The target is a bacterial BolA family transcriptional regulator.

Target sequence: METNTIAELIKSGLNNAQVEVKDTTGGGDHFSAIVVSDDFQGLSLVDQHQLVYKSLGKYLTKEIHALQLKTLTMSEWNKNNSEE

Starting binder: SILIVTIPLSVIKKLDEENMKTYILKDKDGNPVKLSVFRDKKGNPMFIIRHRGNAIMIMISKDTKKGEIPKFIDGITIEFKEDDTIEVTIDLN

Here is the predicted structure of the unmutated complex.
């Protein structure tokens, strides 16, 4: 599965999301994703991750065998980019 | 430092999104490292690793074969062992 396809699926399930996806093994089935969206504000960490997994739908476990996920709000992302 | 947690599959089978098991470990500086384990509604193992204000969630297909070791970013390895356990290795360097 292509990283672009995963990024678009995640973006389609969230509002104004920024998504970066890497293929961690080069085999097209193990991925790492960083997802930035204000949809995460006010949600527990688990609920934030569940929103992303919901957007991936049937592709989880079928074409995506493993996914490492980090979620951030826009405020958290901007703080990291401003470097302290 | 390398942290290792061994989790029996019998324990994981009882977990779900509302009933997680959390293991609390420490890095060499004494900071807590929390590993929360559960299964999603489809039965896939889910892992949340929290350390020093960072959090990572990992989903692995329930159909993962024994001996397969997915390597993830940040020094995390999850292995399905032949003795019906899952071994989580967290390499914090």
């Amino acid at each position: 599965m292509e990283t672009n396809t995963i990024a678009e699926l995640i973006k389609s399930g969230l509002n104004n999301a920024q998504v970066e996806v890497k293929d961690t093994t080069g085999g097209g089935d193990h991925f790492s994703a960083i997802v930035v969206s204000d949809d995460f504000q006010g949600l527990s960490l688990v609920d934030q991750h569940q929103l992303v997994y919901k957007s991936l739908g049937k592709y989880l476990t079928k074409e995506i065998h493993a996914l490492q996920l980090k979620t951030l709000t826009m405020s958290e992302w901007n703080k990291n980019n401003s470097e302290e | 430092s390398i942290l290792i947690v061994t989790i029996p599959l019998s324990v994981i089978k009882k977990l779900d999104e509302e009933n997680m098991k959390t293991y609390i470990l420490k890095d060499k500086d004494g900071n807590p490292v929390k590993l929360s384990v559960f299964r999603d509604k489809k039965g896939n193992p889910m892992f949340i690793i929290r350390h020093r204000g960072n959090a990572i969630m990992i989903m692995i297909s329930k159909d993962t074969k024994k001996g397969e070791i997915p390597k993830f970013i940040d020094g995390i390895t999850i292995e399905f062992k032949e003795d019906d356990t899952i071994e989580v290795t967290i390499d914090l360097n």

All structures and binding changes here are computed predictions, not experimental observations.

Problem 1. The binder's Ile60 sits in strand 5 and only grazes the target's His65 and Ala66. Does I60N improve or worsen predicted binding?

Solution. It worsens it greatly, and the starting design remains the running best. The variant cannot be placed reliably on the target. Since isoleucine makes so little contact, its hydrophobic bulk may serve mainly to hold the binder's strand in shape.

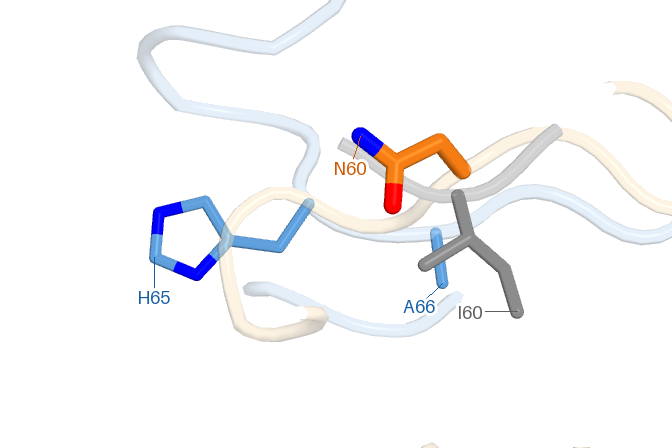
I60N overlaid on the earlier pose, with the old side chain gray, the new one orange, and target His65 and Ala66 blue. The close-ups each come from a single predicted structure, whose polar contacts are dashed; only those that persist from model to model count as bonds in the text.

Problem 2. Glu17, in a binder loop, hydrogen-bonds to target Gln50. Can the E17S variant out-bind the running best?

Solution. No, it is predicted to tie, and Glu17 stays. The shorter serine makes no lasting target contact, suggesting that this hydrogen bond is worth little.

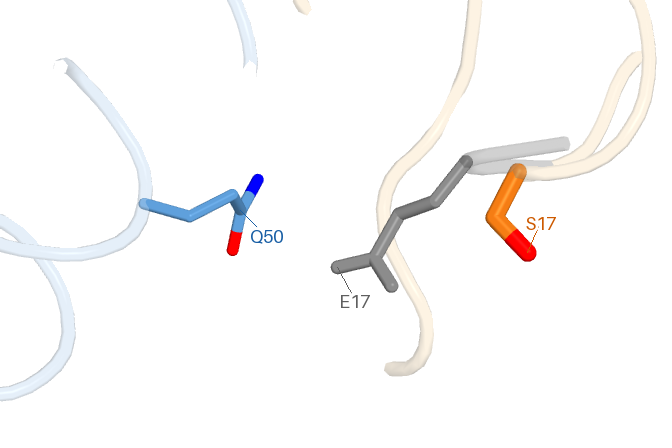
E17S beside target Gln50.

Problem 3. Ile73, in binder strand 6, rests against target Ser32, while its backbone hydrogen-bonds to target Gln68. Weaker or stronger: the binder with I73E?

Solution. Stronger, by prediction, and this becomes the running best. Glu73 keeps both contacts and adds a salt bridge to target Lys22 and a hydrogen bond to Ser32. A carboxylate probably suits this spot because it can engage polar partners that isoleucine cannot.

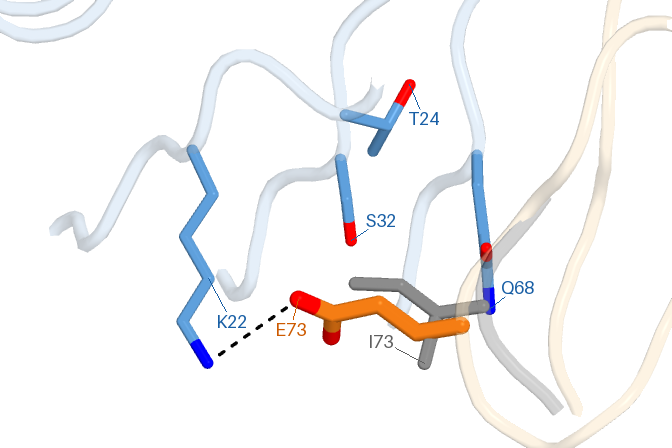
I73E with target Lys22, Thr24, Ser32 and Gln68.

Problem 4. Phe72, in binder strand 6, lies against target Ala66 and Gln68. After F72Y, does the binder attach better than before?

Solution. No, it is expected to attach less well, so Phe72 stays. Tyrosine touches the same residues, and binder Asn44 gains contact with target Thr61. The contacts do not explain the loss; perhaps the added hydroxyl is costly to bury.

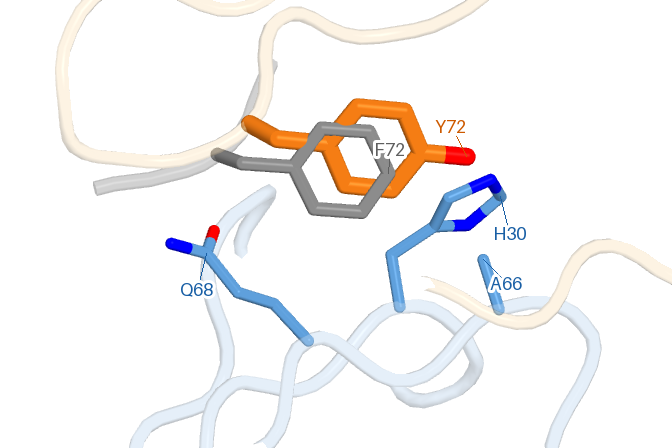
F72Y among target His30, Ala66 and Gln68.

Problem 5. This step returns to binder Ile60, which brushes target His65 and Ala66. If I60K were made, would you call the result a stronger or weaker binder?

Solution. Weaker in the prediction, so the mutation is dropped. Lysine only skims target His30, His65 and Ala66, though binder Met59 now meets Ala66. Both replacements suggest a need for hydrophobic bulk, which lysine's long hydrocarbon stem may partly supply.

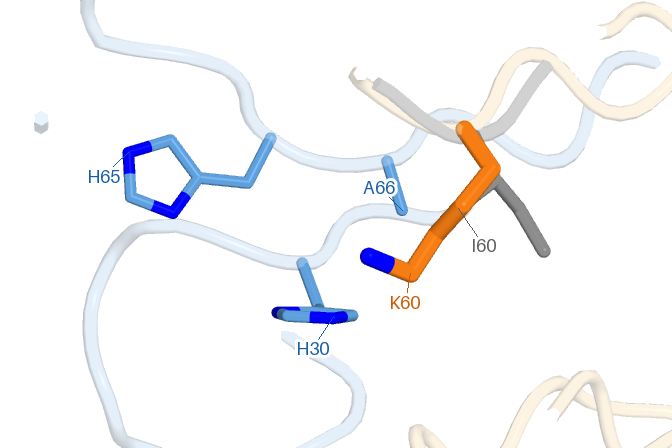
I60K near target His30, His65 and Ala66.

Problem 6. Binder Glu73 forms a salt bridge with target Lys22 and hydrogen bonds with target Ser32 and, through its backbone, Gln68. How is binding affected by E73Y?

Solution. Negatively, as modelled, and Glu73 stays. Tyrosine lies against all three residues, hydrogen-bonds to Lys22 and keeps the backbone bond. However, the salt bridge and Ser32 hydrogen bond vanish, as does a bond from binder Asp74 to target Gln68. Charge pairing seems more valuable here than added surface.

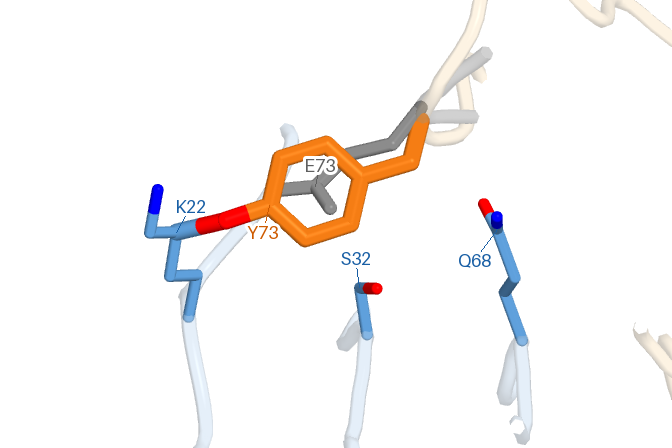
E73Y with target Lys22, Ser32 and Gln68.

Problem 7. Ile58, in binder strand 5, leans on target Gln68. Can you tell whether I58F improves or worsens binding?

Solution. It worsens predicted binding and is set aside. Phenylalanine still meets Gln68, so the contacts offer no clear cause. The larger, flat ring may fit the space less comfortably.

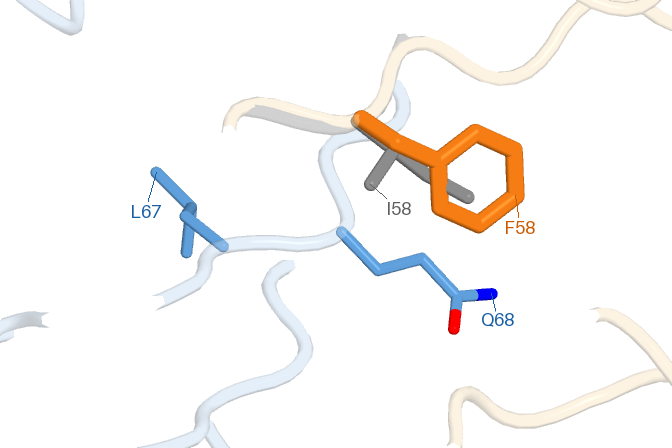
I58F beside target Leu67 and Gln68.

Problem 8. Arg50, in binder strand 4, just reaches target Leu45. Can the R50Q variant out-bind the running best?

Solution. No, the computed result is a tie, and Arg50 stays. Glutamine settles against Leu45, but the closer contact and loss of charge apparently have little net effect.

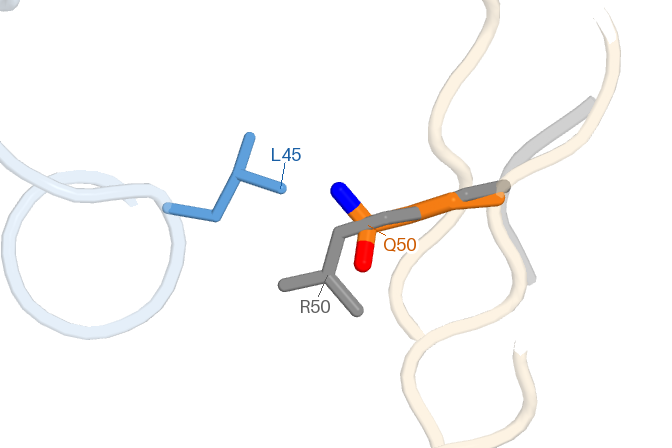
R50Q next to target Leu45.

Problem 9. In the running best, Asn54 of binder strand 5 has only glancing contact with target Lys70 and Asn80. Weaker or stronger: the binder with N54E?

Solution. Neither, according to the prediction, so Asn54 remains. Glutamate forms a salt bridge with Lys70, but the cost of drawing both charges away from water may cancel the benefit.

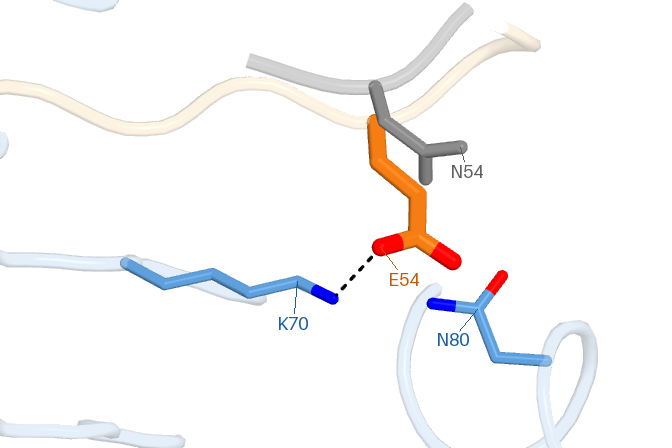
N54E with target Lys70 and Asn80.

Problem 10. The ring of binder Phe72 sits against target Ala66 and Gln68. Could you say whether the binder attaches better after F72D?

Solution. No, it is predicted to attach far less well, and Phe72 is retained. No dependable bound arrangement emerges. Aspartate removes the ring and introduces a charge; together with the tyrosine result, this suggests that the position needs a large, fully nonpolar side chain.

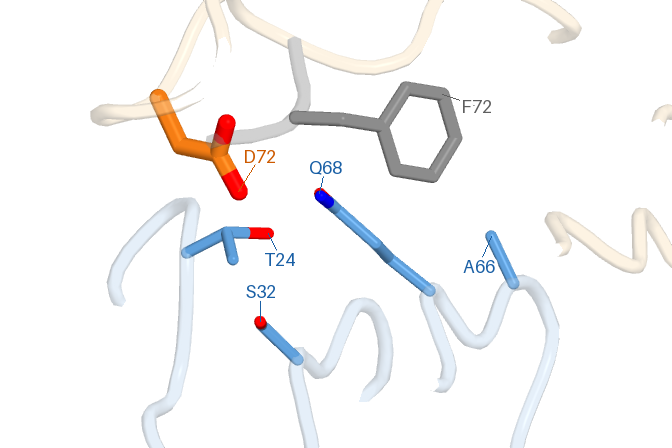
F72D overlaid on the earlier pose, with target Thr24, Ser32, Ala66 and Gln68.

Problem 11. Pro70, in binder strand 6, contacts target His30. If P70I were made, would the result be a stronger or weaker binder?

Solution. Stronger, as computed, and P70I joins I73E in the running best. Isoleucine still contacts His30, while binder Asn44 gains target Thr61 and binder Met57 loses target Val46. The cause may lie in the backbone, since isoleucine favors strand geometry and restores the amide hydrogen that proline lacks.

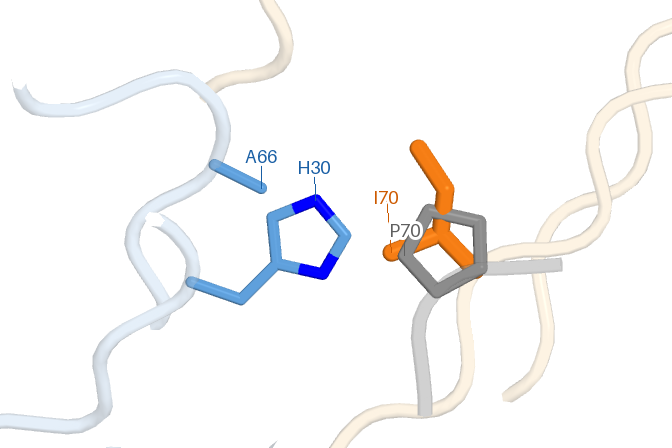
P70I near target His30 and Ala66.

Problem 12. Met57, in binder strand 5, touches target His49 and shares a backbone hydrogen bond with target Leu69. How is binding affected by M57W?

Solution. Hardly at all in the prediction, so Met57 stays. Tryptophan keeps both interactions and spreads over target Leu45, Val46 and Leu69. Binder Met46, Met59 and Thr64 also gain contacts, while binder Asn54 loses a hydrogen bond to target Lys70. The cost of accommodating the ring may offset the wider contact.

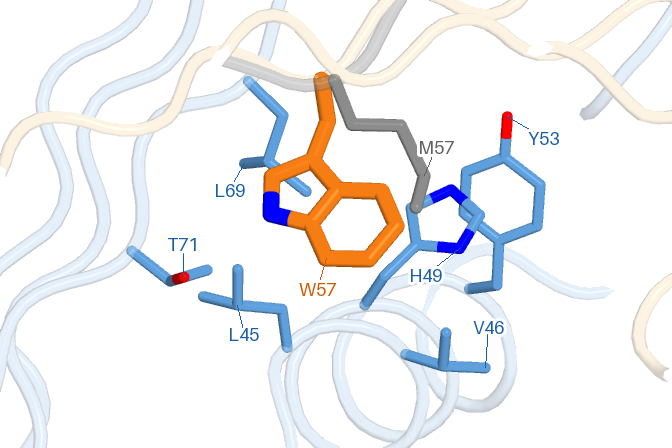
M57W among target Leu45, Val46, His49, Tyr53 and Leu69.

Problem 13. Asp74, in a binder loop, hydrogen-bonds to target Gln68. Does D74G improve or worsen predicted binding?

Solution. Neither; it looks neutral and is not kept. Glycine has no persistent target contact, and binder Glu73 no longer rests against target Ser32. New contacts from binder Ile56, Met57 and Thr64 to target Lys70, Val46 and His65, respectively, may compensate.

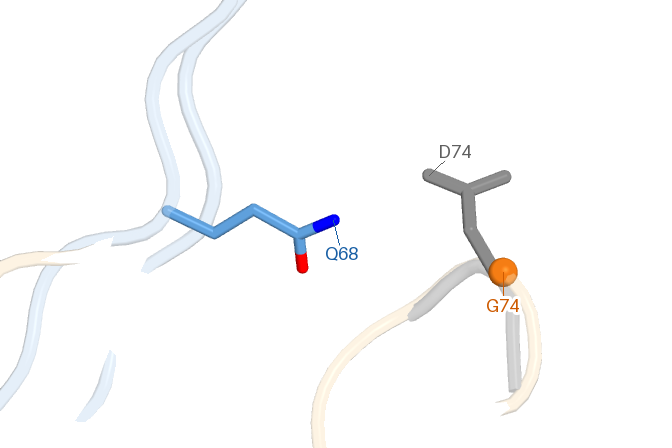
D74G beside target Gln68.

Problem 14. Binder Met57 meets target His49 with its side chain and target Leu69 with its backbone. Can the M57L variant out-bind the running best?

Solution. No, it is expected to tie, leaving Met57 in place. Leucine keeps both interactions and reaches target Tyr53, while binder Thr64 hydrogen-bonds to target His65. The position appears to accept various sizeable hydrophobic residues, all preserving the backbone pairing.

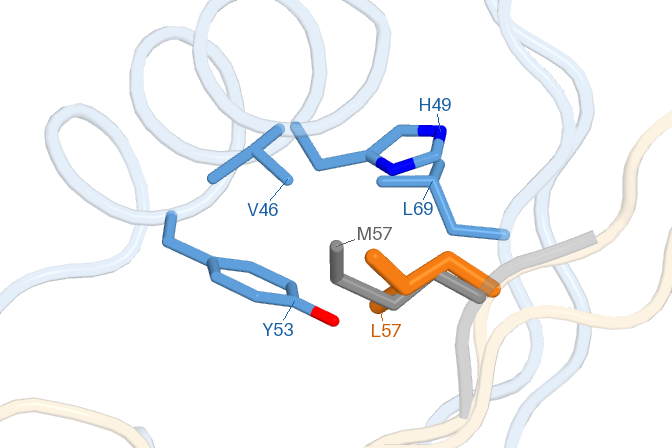
M57L with target Val46, His49, Tyr53 and Leu69.

Problem 15. Ile56, in binder strand 5, lies against target Gln68. Weaker or stronger: the binder with I56Q?

Solution. Stronger, by prediction, and the mutation enters the running best. Gln56 hydrogen-bonds to Gln68 and rests along target Lys70. Binder Asp74 trades its Gln68 hydrogen bond for a salt bridge with Lys70, which loses its bond to binder Asn54. The amide probably allows a better-matched polar network.

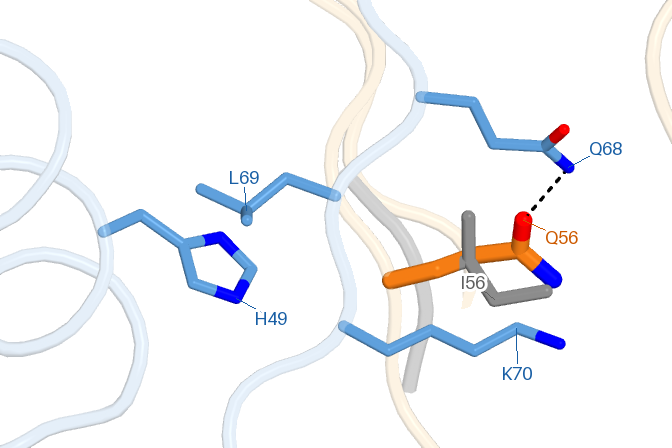
I56Q among target His49, Gln68, Leu69 and Lys70.

Problem 16. Lys42, in a binder loop, has no stable contact with the target. After K42R, does the binder attach better?

Solution. No, its modelled binding is about as before, and Lys42 stays. Arginine merely brushes target Gly57 and Leu60, probably too lightly to matter. Elsewhere, binder Met46 gains target His49, and binder Met57 exchanges target Tyr53 for Leu45.

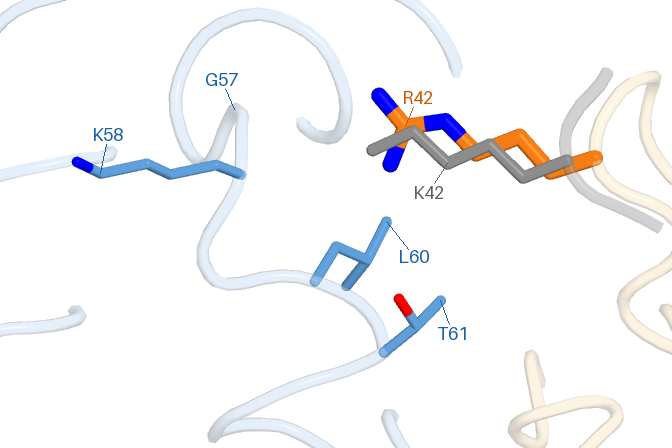
K42R near target Gly57, Lys58, Leu60 and Thr61.

Problem 17. Ile48, in binder strand 4, lightly contacts target Leu45 and Val46. With I48V, would you call the result a stronger or weaker binder?

Solution. Neither; predicted binding is comparable, so Ile48 remains. Valine nestles against Leu45 and, being similarly branched and nonpolar, likely does the same job.

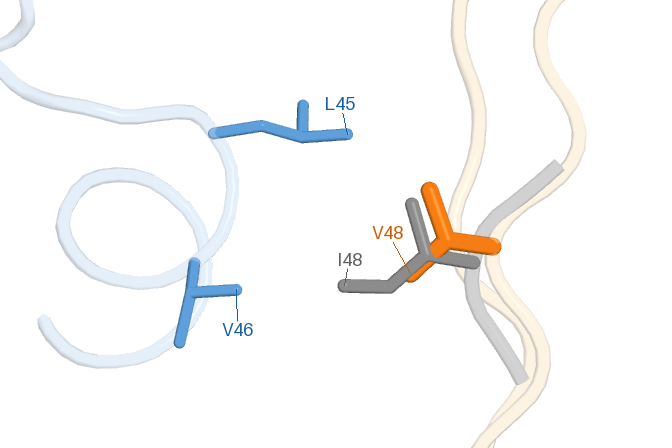
I48V beside target Leu45 and Val46.

Problem 18. Binder Ile58 still rests on target Gln68. How is binding affected by I58T?

Solution. Very negatively, as computed, and the running best is unchanged. Threonine keeps the Gln68 contact and binder Ile48 gains target Leu45, so the contacts do not account for the drop. With phenylalanine also unfavorable, the position seems to need both isoleucine's shape and its nonpolar character.

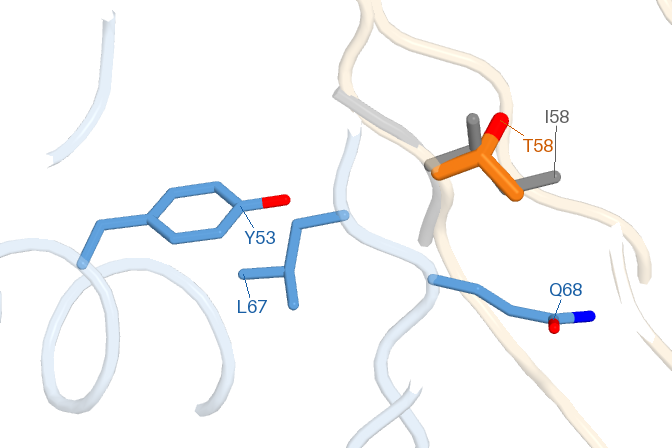
I58T with target Tyr53, Leu67 and Gln68.

The best design across these steps carries I56Q, P70I and I73E. It is predicted to bind far better than the start, with a confidently modelled interface.

Final binder: SILIVTIPLSVIKKLDEENMKTYILKDKDGNPVKLSVFRDKKGNPMFIIRHRGNAQMIMISKDTKKGEIIKFEDGITIEFKEDDTIEVTIDLN

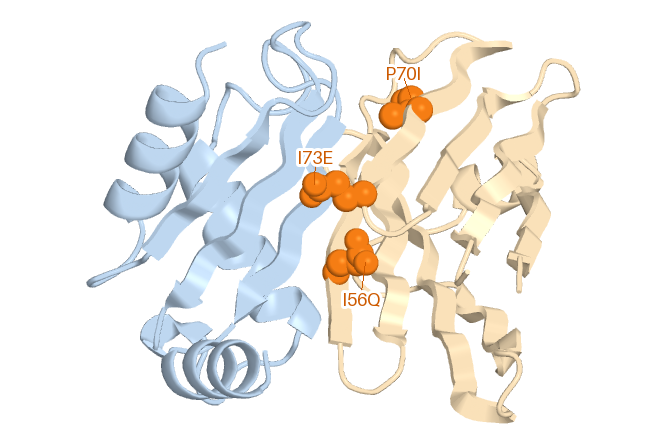
The whole final complex, with the target pale blue, the binder pale orange, and side chains that differ from the start as orange spheres.

The predictions favor a binder that pairs with the edge of the target's sheet, joining the backbones of binder Met57, Met59 and Ser61 to target Leu69, Leu67 and His65. Nonpolar binder residues Met46, Ala55, Met57 and Met59 cover the target's helical Leu45, His49 and Tyr53, with leucine or tryptophan also tolerated at position 57. Among the residues tried, the binder does best with isoleucine at 58, 60 and 70 and phenylalanine at 72.

The target's polar strand residues favor polar partners: binder Glu73 for target Lys22 and Ser32, and binder Gln56 for target Gln68 and Lys70. The predictions argue against polar or charged groups at binder positions 58, 60 and 72, and against the aromatic replacements tried at 58 and 73. Changes at binder positions 17, 42, 48, 50 and 54 make little difference, so an added contact, even a salt bridge, is not enough reason to expect tighter binding.